Q: The target is a bacterial type II toxin-antitoxin system VapC family toxin: MNMRRFPKMHVFDANALIAWLRNEPGADEVRKLLLTSPICMAHAINYCEVFYDMIRVEGEEAAQKAMDDLQEVGVTYRDDMNITLCQTAGHIKAVFKRVSLADCFAMALAKQEGATLVTSDHHEFDPLVDKGICKIQFFR

The starting minibinder is: MAEEAARRVREQIAELRRLVNSPAMEGKGVSRKIYRDALDEMEEVLREAYETSDPEEFSRTVALLEILVDRAFFLYRRGQ

In silico complex, binder last:
Amino acid sequence: MNMRRFPKMHVFDANALIAWLRNEPGADEVRKLLLTSPICMAHAINYCEVFYDMIRVEGEEAAQKAMDDLQEVGVTYRDDMNITLCQTAGHIKAVFKRVSLADCFAMALAKQEGATLVTSDHHEFDPLVDKGICKIQFFR
Amino acid sequence: MAEEAARRVREQIAELRRLVNSPAMEGKGVSRKIYRDALDEMEEVLREAYETSDPEEFSRTVALLEILVDRAFFLYRRGQ
């Protein structure tokens, strides 16, 4: 870890956050990142995905606790919606039809910040790994 | 101020290491190893920060360690 010169920066998609919150496969890998990456963030859209998934699976009270836990663990809530970021996400979506719009926003945020995108979705992101958009790390 | 923060970080790392090595963590080998590896890295980064002659680099590094240490305590208390 090179924290002295270039601190690690990670953007988490919804699946990564859910895996940690619910202790699903890959949770240990996400925890390692939380313990070693001082700059952790997720886009507001991906926060929304965590919220509705938690409501569906465990109900409203558990979903609110999950939101509180994400903020307390220090996954910065990013609501960037300026036209430049939206156009970056739109460009990704237009070219890579398989990637969900929510994941396009996560990738656009990672590109904007020079951060690594953390995901488990090989089917969406395998075609993008060597396109130079942003670094991609699979937690499972 | 940065040196005071660095001293606090060192004390917090030591305290969390004691908690992680305590009997309460027995039977959680995977979790204990993850914490130990992270704490080892934090200690190494802190030692390296003391080797720098650049006060801004020292202060920035200590601030990043403060973030990680606070997060590690939260994760420990949450049982993960």

A: Every structure and binding outcome here is computed, not measured.

Q: Is mutating the binder's Ala38 to Arg and Leu65 to Gly an improvement?

A: No, it's predicted to be a big step backward, and the starting design remains the template. On helix 2, Ala38 packs against target Leu35, which Arg only grazes. On helix 3, Gly65 loses leucine's contact with target Met3 and may also weaken the helix. The pose shifts.

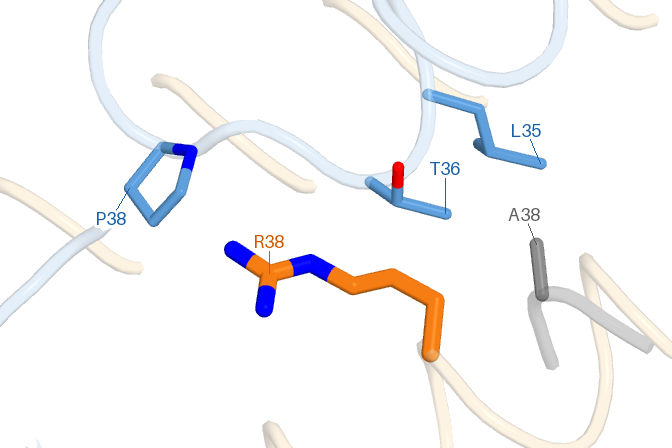
Ala38 to Arg near target Leu35, Thr36 and Pro38, with the old side chain gray, the new one orange and target residues blue. The close-ups each come from a single predicted structure, whose polar contacts are dashed; a bond that most other predictions lack is treated as absent in the text.

Q: Do Glu57 to Asp and Leu65 to Gln impair binding?

A: Yes, predicted binding is badly impaired. No reliable placement emerges, so the new contacts are unknown. Glu57 only brushes target Arg4 and Arg5, making the loss of Leu65's hydrophobic packing on target Met3 the likelier cause.

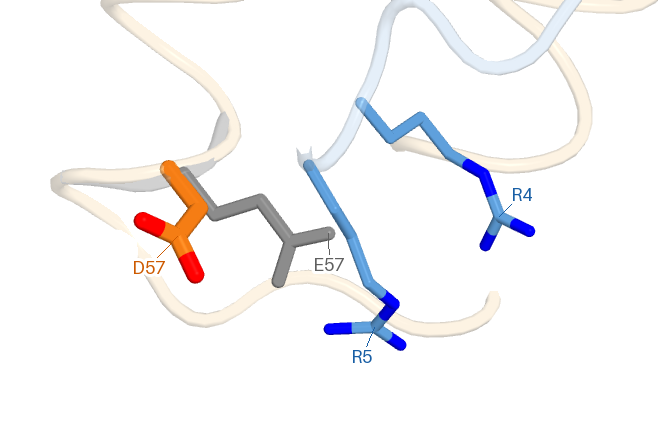
Glu57 to Asp, overlaid on the template's pose, near target Arg4 and Arg5.

Q: Is combining Tyr35 to Val, Glu41 to Val, Arg78 to Leu and Gln80 to Asp an upgrade?

A: No, a predicted downgrade, with a shifted pose. Leu78 still packs on target Trp20 but cannot keep arginine's salt bridge to Asp69. Val41 trades a backbone hydrogen bond with target Met1 for packing on Arg5, and Val35 largely withdraws from target Leu35. Position 80 makes no lasting contact either way.

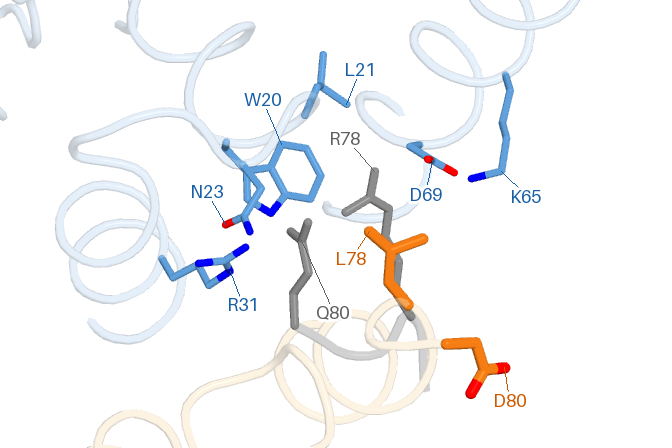
Arg78 to Leu and Gln80 to Asp, with target residues including Trp20, Lys65 and Asp69.

Q: Leu68 to Lys with Ala72 to Asn would impair recognition. True?

A: True, predicted recognition suffers severely, leaving no dependable pose. Ala72 scarcely reaches the target, but Leu68 nestles against target Met3, Thr36, Ser37 and Pro38, where burying a charge is probably costly.

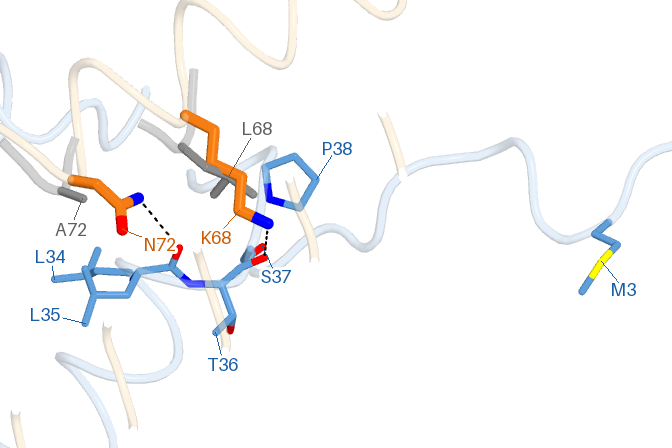
Leu68 to Lys and Ala72 to Asn beside target Met3 and Leu34 through Pro38.

Q: Do Glu48 to Leu, Arg60 to Ala, Leu68 to Ile and Arg71 to Lys improve on the template?

A: No, the prediction is a long step backward. Arg71 hydrogen-bonds to the target backbone at Leu34, Ser37, Pro38 and Val73. Lys, lacking that branched head, keeps only the Leu34 and Ser37 bonds. Leu48 forfeits a salt bridge to target Arg4, and Ile68 meets target Phe6 and Pro38 in a shifted pose. Position 60 stays unengaged.

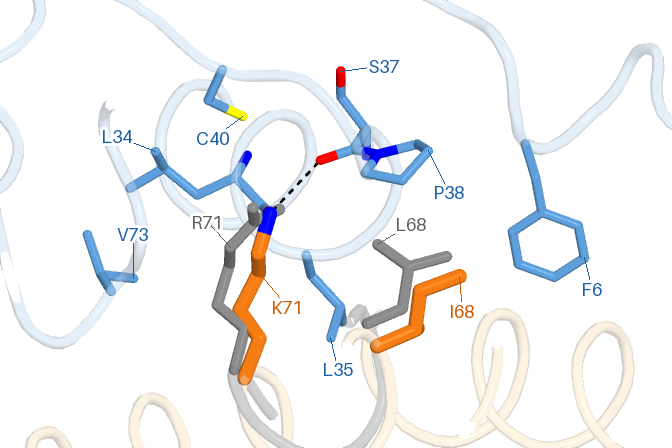
Arg71 to Lys and Leu68 to Ile, with target residues including Leu34, Ser37, Pro38 and Val73.

Q: Is binding impaired by Ile34 to Trp, Glu41 to Arg, Leu64 to Tyr and Arg78 to Met?

A: Yes, heavily, in the prediction. Trp34 keeps target Asp28 but loses Lys32, Arg41 lets go of target Met1, and Met78 gives up the bridge to target Asp69. Tyr64 exchanges target Met3 and Pro7 for Phe6 and Ile39, apparently without compensating.

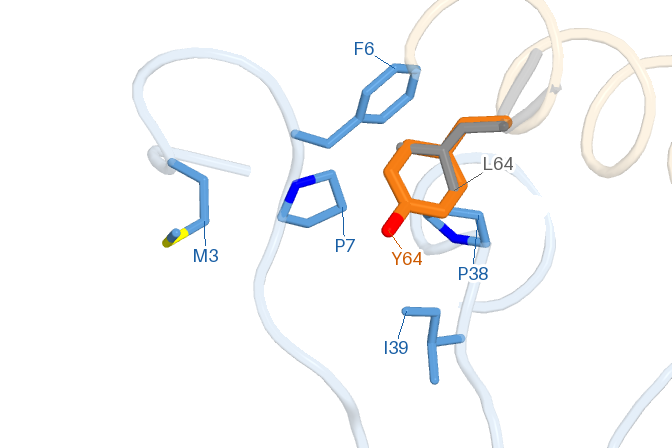
Leu64 to Tyr among target Met3, Phe6, Pro7, Pro38 and Ile39.

Q: Is Glu57 to Asp with Leu65 to Asn an upgrade?

A: No, a steep computed downgrade. The binder docks differently, with Asp57 off the target and Asn65 just skimming target Leu35. Gly, Gln and Asn at 65 all accompany large losses, suggesting a need for hydrophobic bulk, though none is tested alone.

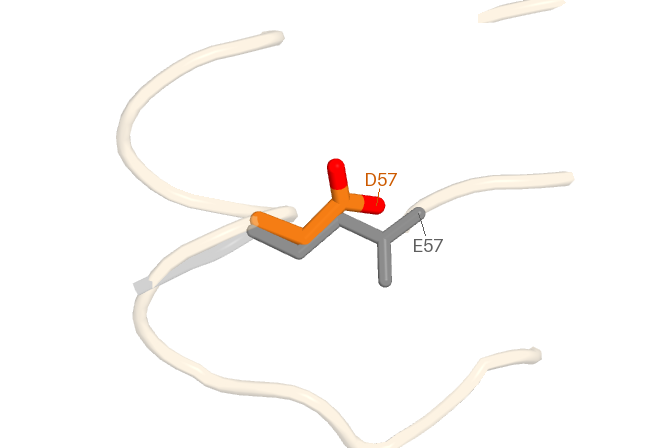
Glu57 to Asp, with the template overlaid on the variant's pose and no target residue close enough to draw.

Q: Ser31 to Asp, Ile34 to Glu, Glu41 to Ser and Leu68 to Thr would impair recognition. True?

A: True, a sharp decline is predicted. Glu34 gains a salt bridge to target Arg31, but Asp31 and Ser41 hold nothing. The smaller, more polar Thr68 retains only a glancing contact with target Pro38, probably leaving leucine's space underfilled.

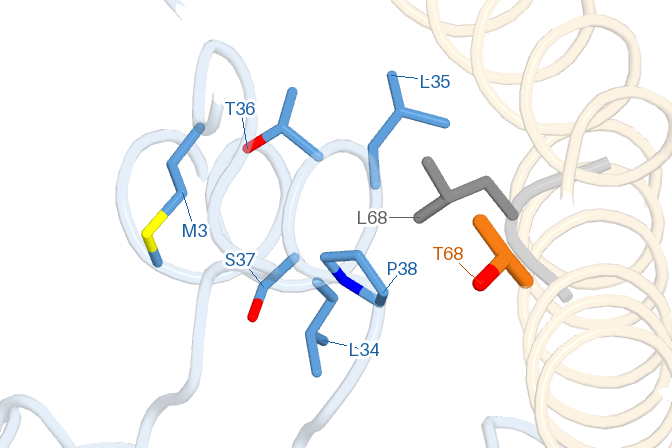
Leu68 to Thr beside target Met3 and Leu34 through Pro38.

Q: Are Ile34 to Met, Glu48 to Asp, Ala72 to Glu and Leu75 to Tyr an improvement?

A: No, the modelled result is far poorer, in a different pose. Leu75 fits against target Trp20, Leu34, Leu35 and Val73, while Tyr, perhaps too large for that hydrophobic patch, lands on Arg22 and Asn23. Met34 and Asp48 lose their predecessors' contacts, although Glu72 pairs with target Arg31.

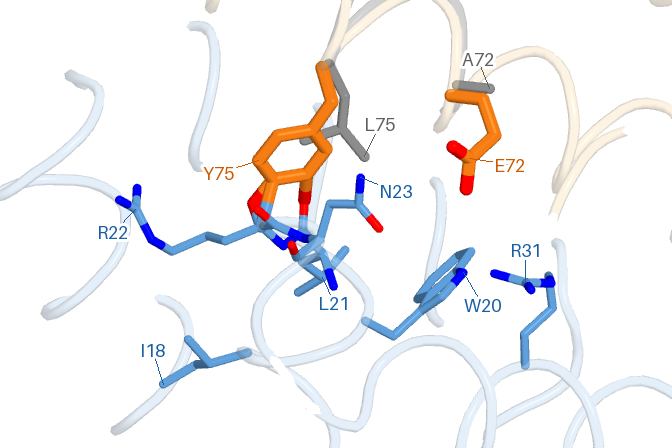
Leu75 to Tyr and Ala72 to Glu, with the template overlaid on the variant's pose, near target Arg22, Asn23 and Arg31.

Q: Do Ala38 to Trp, Glu48 to Trp, Leu68 to Tyr and Phe74 to His impair binding?

A: Yes, predicted binding deteriorates greatly, and the placement is uncertain. The bulky rings may crowd the interface, and Trp48 cannot form a salt bridge with target Arg4. His74 also puts a polar ring where Phe covers target Trp20 and Val73.

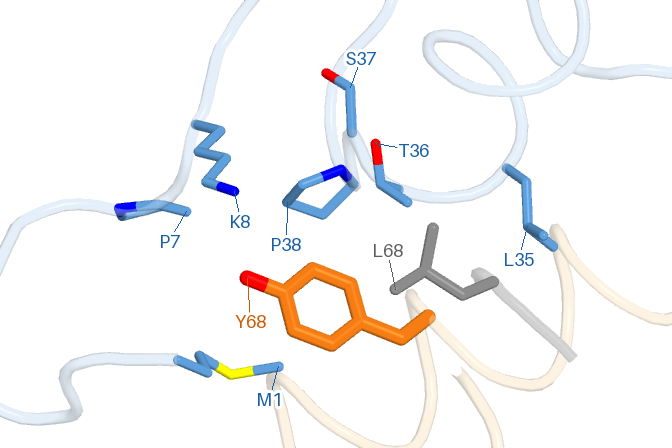
Leu68 to Tyr, with target residues including Pro7 and Leu35 through Pro38.

Q: Is Ile34 to Phe with Glu41 to Ile an upgrade?

A: No, a major predicted downgrade. Phe34, like Trp, keeps target Asp28 but loses Lys32, and Ile41 drops the hydrogen bond to target Met1. Other contacts move from target Met3 toward Arg5 and Phe6. These changes don't clearly explain so large a loss.

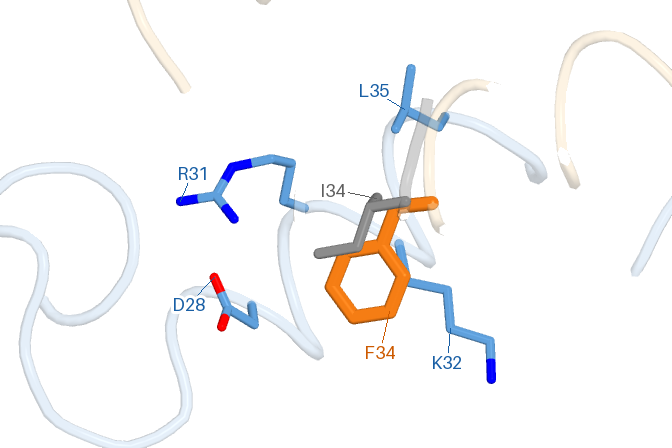
Ile34 to Phe near target Asp28, Arg31, Lys32 and Leu35.

Q: Met42 to Trp with Leu64 to Asp would impair recognition. True?

A: Not true; predicted recognition improves, and this becomes the template. Met42 hardly reaches target Leu35, whereas Trp packs on both Phe6 and Leu35 and hydrogen-bonds to the latter's backbone. Asp64 gives up leucine's contacts with target Met3 and Pro7, but meets Phe6 and forms a salt bridge with Arg4. Binder Glu48 switches to target Arg5, so both arginines have acidic partners. Either mutation could account for the gain.

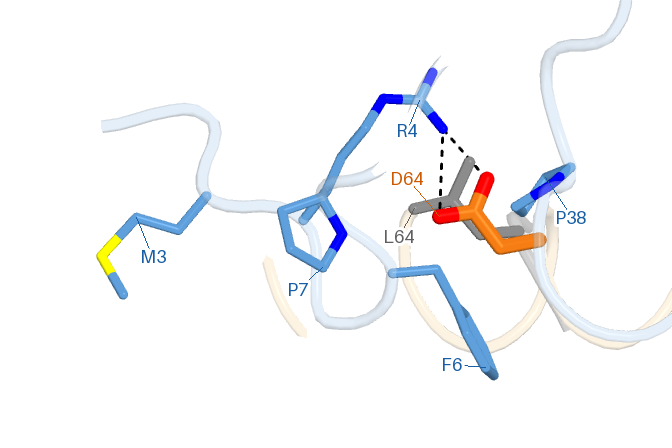
Leu64 to Asp among target Met3, Arg4, Phe6, Pro7 and Pro38.

Q: Do Ser31 to Leu, Ala38 to Phe, Arg60 to Phe and Asp64 to Glu improve on that template?

A: Yes, a predicted improvement, and all are carried forward. Leu31 packs on target Arg31, which Ser only brushes, and Phe38 extends alanine's contact with target Leu35 to Lys32 and Thr36. Phe60 removes a positive charge beside target Arg4 and packs on Met3 too. The longer Glu64 keeps the salt bridge and adds hydrogen bonds to the target backbone at Arg5 and Phe6. Trp42 loses its hydrogen bond.

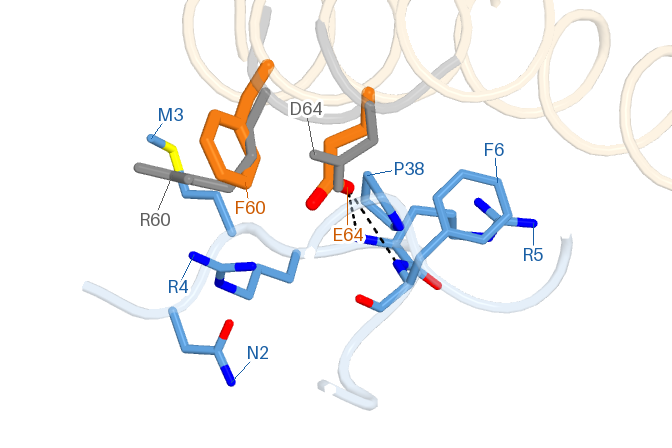
Asp64 to Glu and Arg60 to Phe beside target Asn2 through Phe6 and Pro38.

Q: Do Glu56 to Val, Glu57 to Trp, Glu64 to Gln and Phe74 to Val impair binding?

A: Yes, modelled binding is impaired. Neutral Gln64 keeps its packing but loses the bridge to target Arg4 and the backbone bonds. Val74 no longer reaches target Trp20 or Asp69. Val56 leaves target Met3, while Trp57 picks up target Asn2.

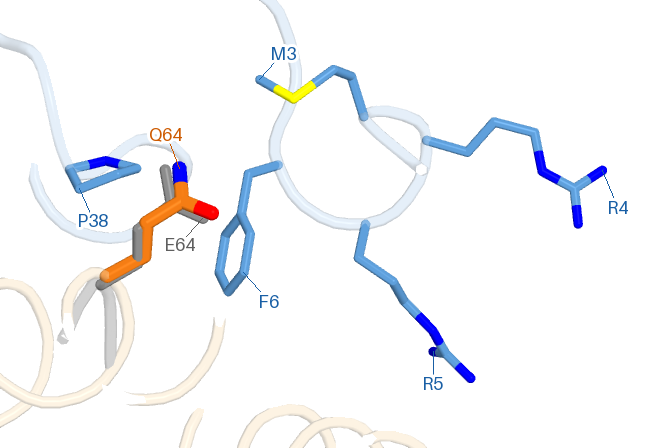
Glu64 to Gln beside target Met3 through Phe6 and Pro38.

Q: Are Trp42 to Arg, Val45 to Ser, Glu56 to Thr and Arg71 to Met an upgrade?

A: No, a large predicted downgrade, with the binder docked differently. Met71 cannot reproduce arginine's hydrogen bonds to the target backbone. Arg42 and Ser45 abandon the hydrophobic packing on target Phe6, and Thr56 loses target Met3.

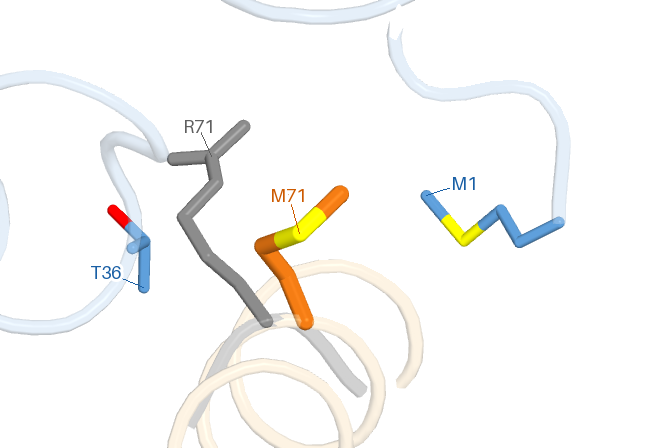
Arg71 to Met, with the template overlaid on the variant's pose, near target Met1 and Thr36.

Q: Leu68 to Phe with Arg78 to His would impair recognition. True?

A: True, predicted recognition falls steeply, and no trustworthy pose remains. Leu68 now sits among target Phe6, Leu35, Ser37 and Pro38, where a rigid ring may not fit. His78, shorter and mostly neutral, is unlikely to preserve the bridge to target Asp69.

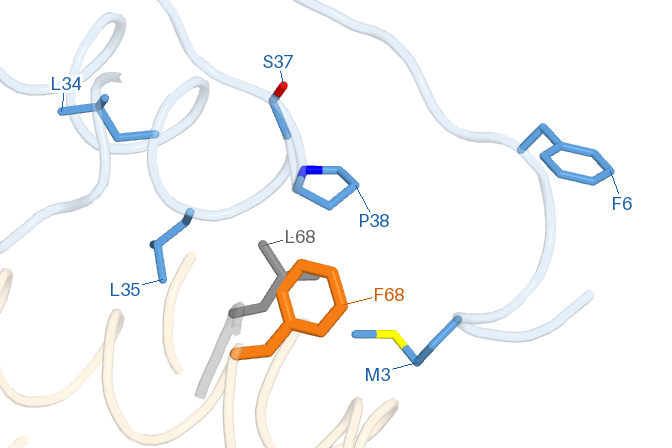
Leu68 to Phe, with target residues including Phe6, Leu35, Ser37 and Pro38.

Q: Is Phe60 to Ala with Glu64 to Asp an improvement?

A: No, it's predicted to be on par, so the template stays. Ala60 loses target Met3 and Arg4, while Asp64 drops the backbone bonds but keeps the salt bridge. The acidic charge therefore seems more important than its reach, and the ring at 60 looks dispensable.

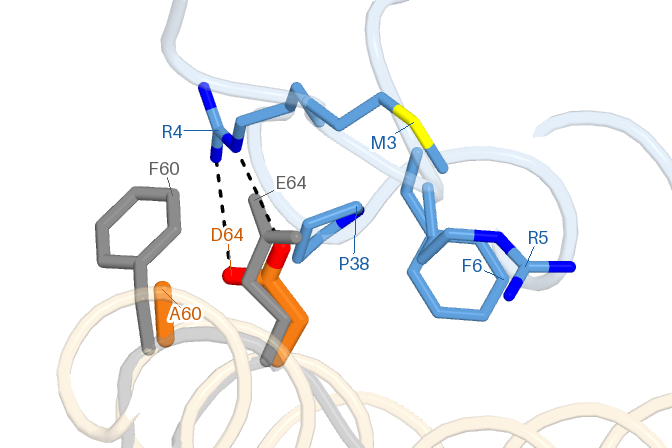
Glu64 to Asp and Phe60 to Ala beside target Met3 through Phe6 and Pro38.

Q: Do Phe38 to Leu and Leu68 to Asp impair binding?

A: Yes, severely, by prediction. Leu38 retains target Lys32 and Leu35 but loses Thr36. Asp68 leaves leucine's largely nonpolar niche and pairs with target Lys32 in a different pose, again suggesting that this niche disfavors charge.

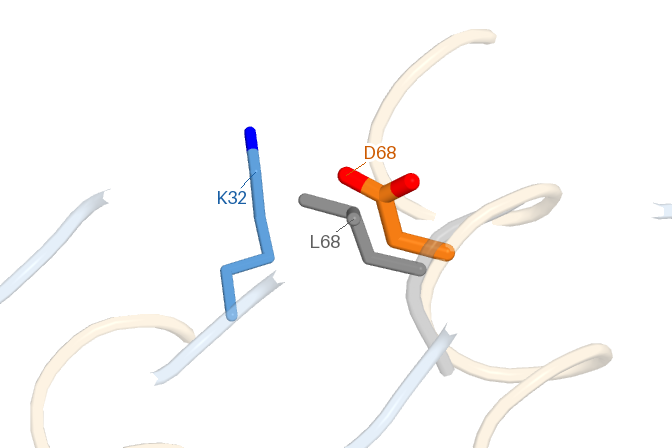
Leu68 to Asp, with the template overlaid on the variant's pose, near target Lys32.

Q: Is Tyr35 to Glu with Ala72 to Phe an upgrade?

A: No, a large computed downgrade. Both original residues make only marginal contact, whereas Glu35 forms a salt bridge with target Arg31 and Phe72 packs on target Leu35. However, binder Leu31, Ile34 and Phe60 each lose a contact. The additions may disturb the fit, but the contacts leave the cause unclear.

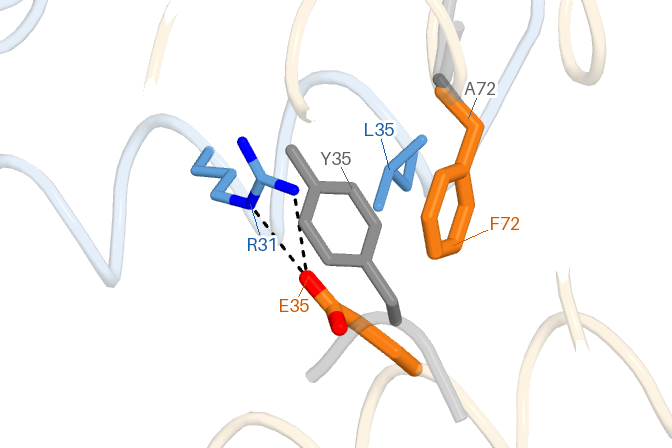
Tyr35 to Glu and Ala72 to Phe near target Arg31 and Leu35.

Q: Which design is best overall?

A: The template carrying Ser31 to Leu, Ala38 to Phe, Met42 to Trp, Arg60 to Phe and Leu64 to Glu, which is predicted to bind far better than the start: MAEEAARRVREQIAELRRLVNSPAMEGKGVLRKIYRDFLDEWEEVLREAYETSDPEEFSFTVAELEILVDRAFFLYRRGQ

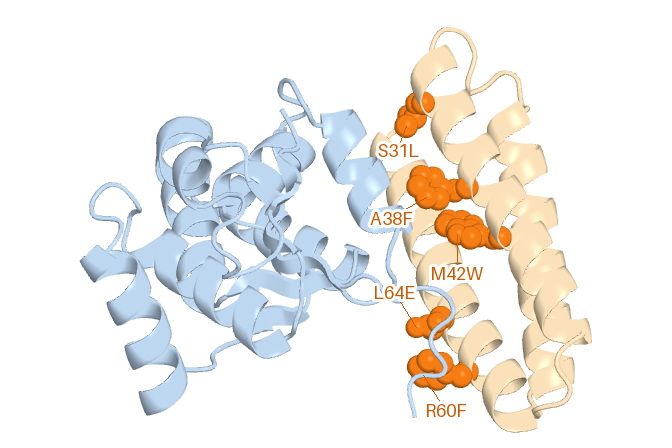
The final complex, with the target pale blue, the binder pale orange and side chains that differ from the start as orange spheres.

Q: What does this target want from a binder?

A: The predictions favor a hydrophobic center with polar anchors, though mutations come in groups, so individual roles are inferred. On helix 2, binder Phe38, Trp42 and Val45 cover the target surface around Phe6 and Leu35, with Leu31 and Ile34 extending toward target Asp28, Arg31 and Lys32. On helix 3, leucines at 65, 68 and 75 and Phe74 continue the packing across target Phe6, Pro38, Val73 and Trp20.

The favored anchors are binder Arg71 for the target backbone, Arg78 for target Asp69, Glu48 for target Arg5, and Glu or Asp at 64 for target Arg4. Position 60 accepts Phe or Ala.

The predictions argue against charge, rings or smaller side chains at 68, polar residues at 65, aromatics at 34, and replacing either anchoring arginine. They also caution against trading existing packing for a salt bridge to target Arg31, since every variant that gains one fares far worse.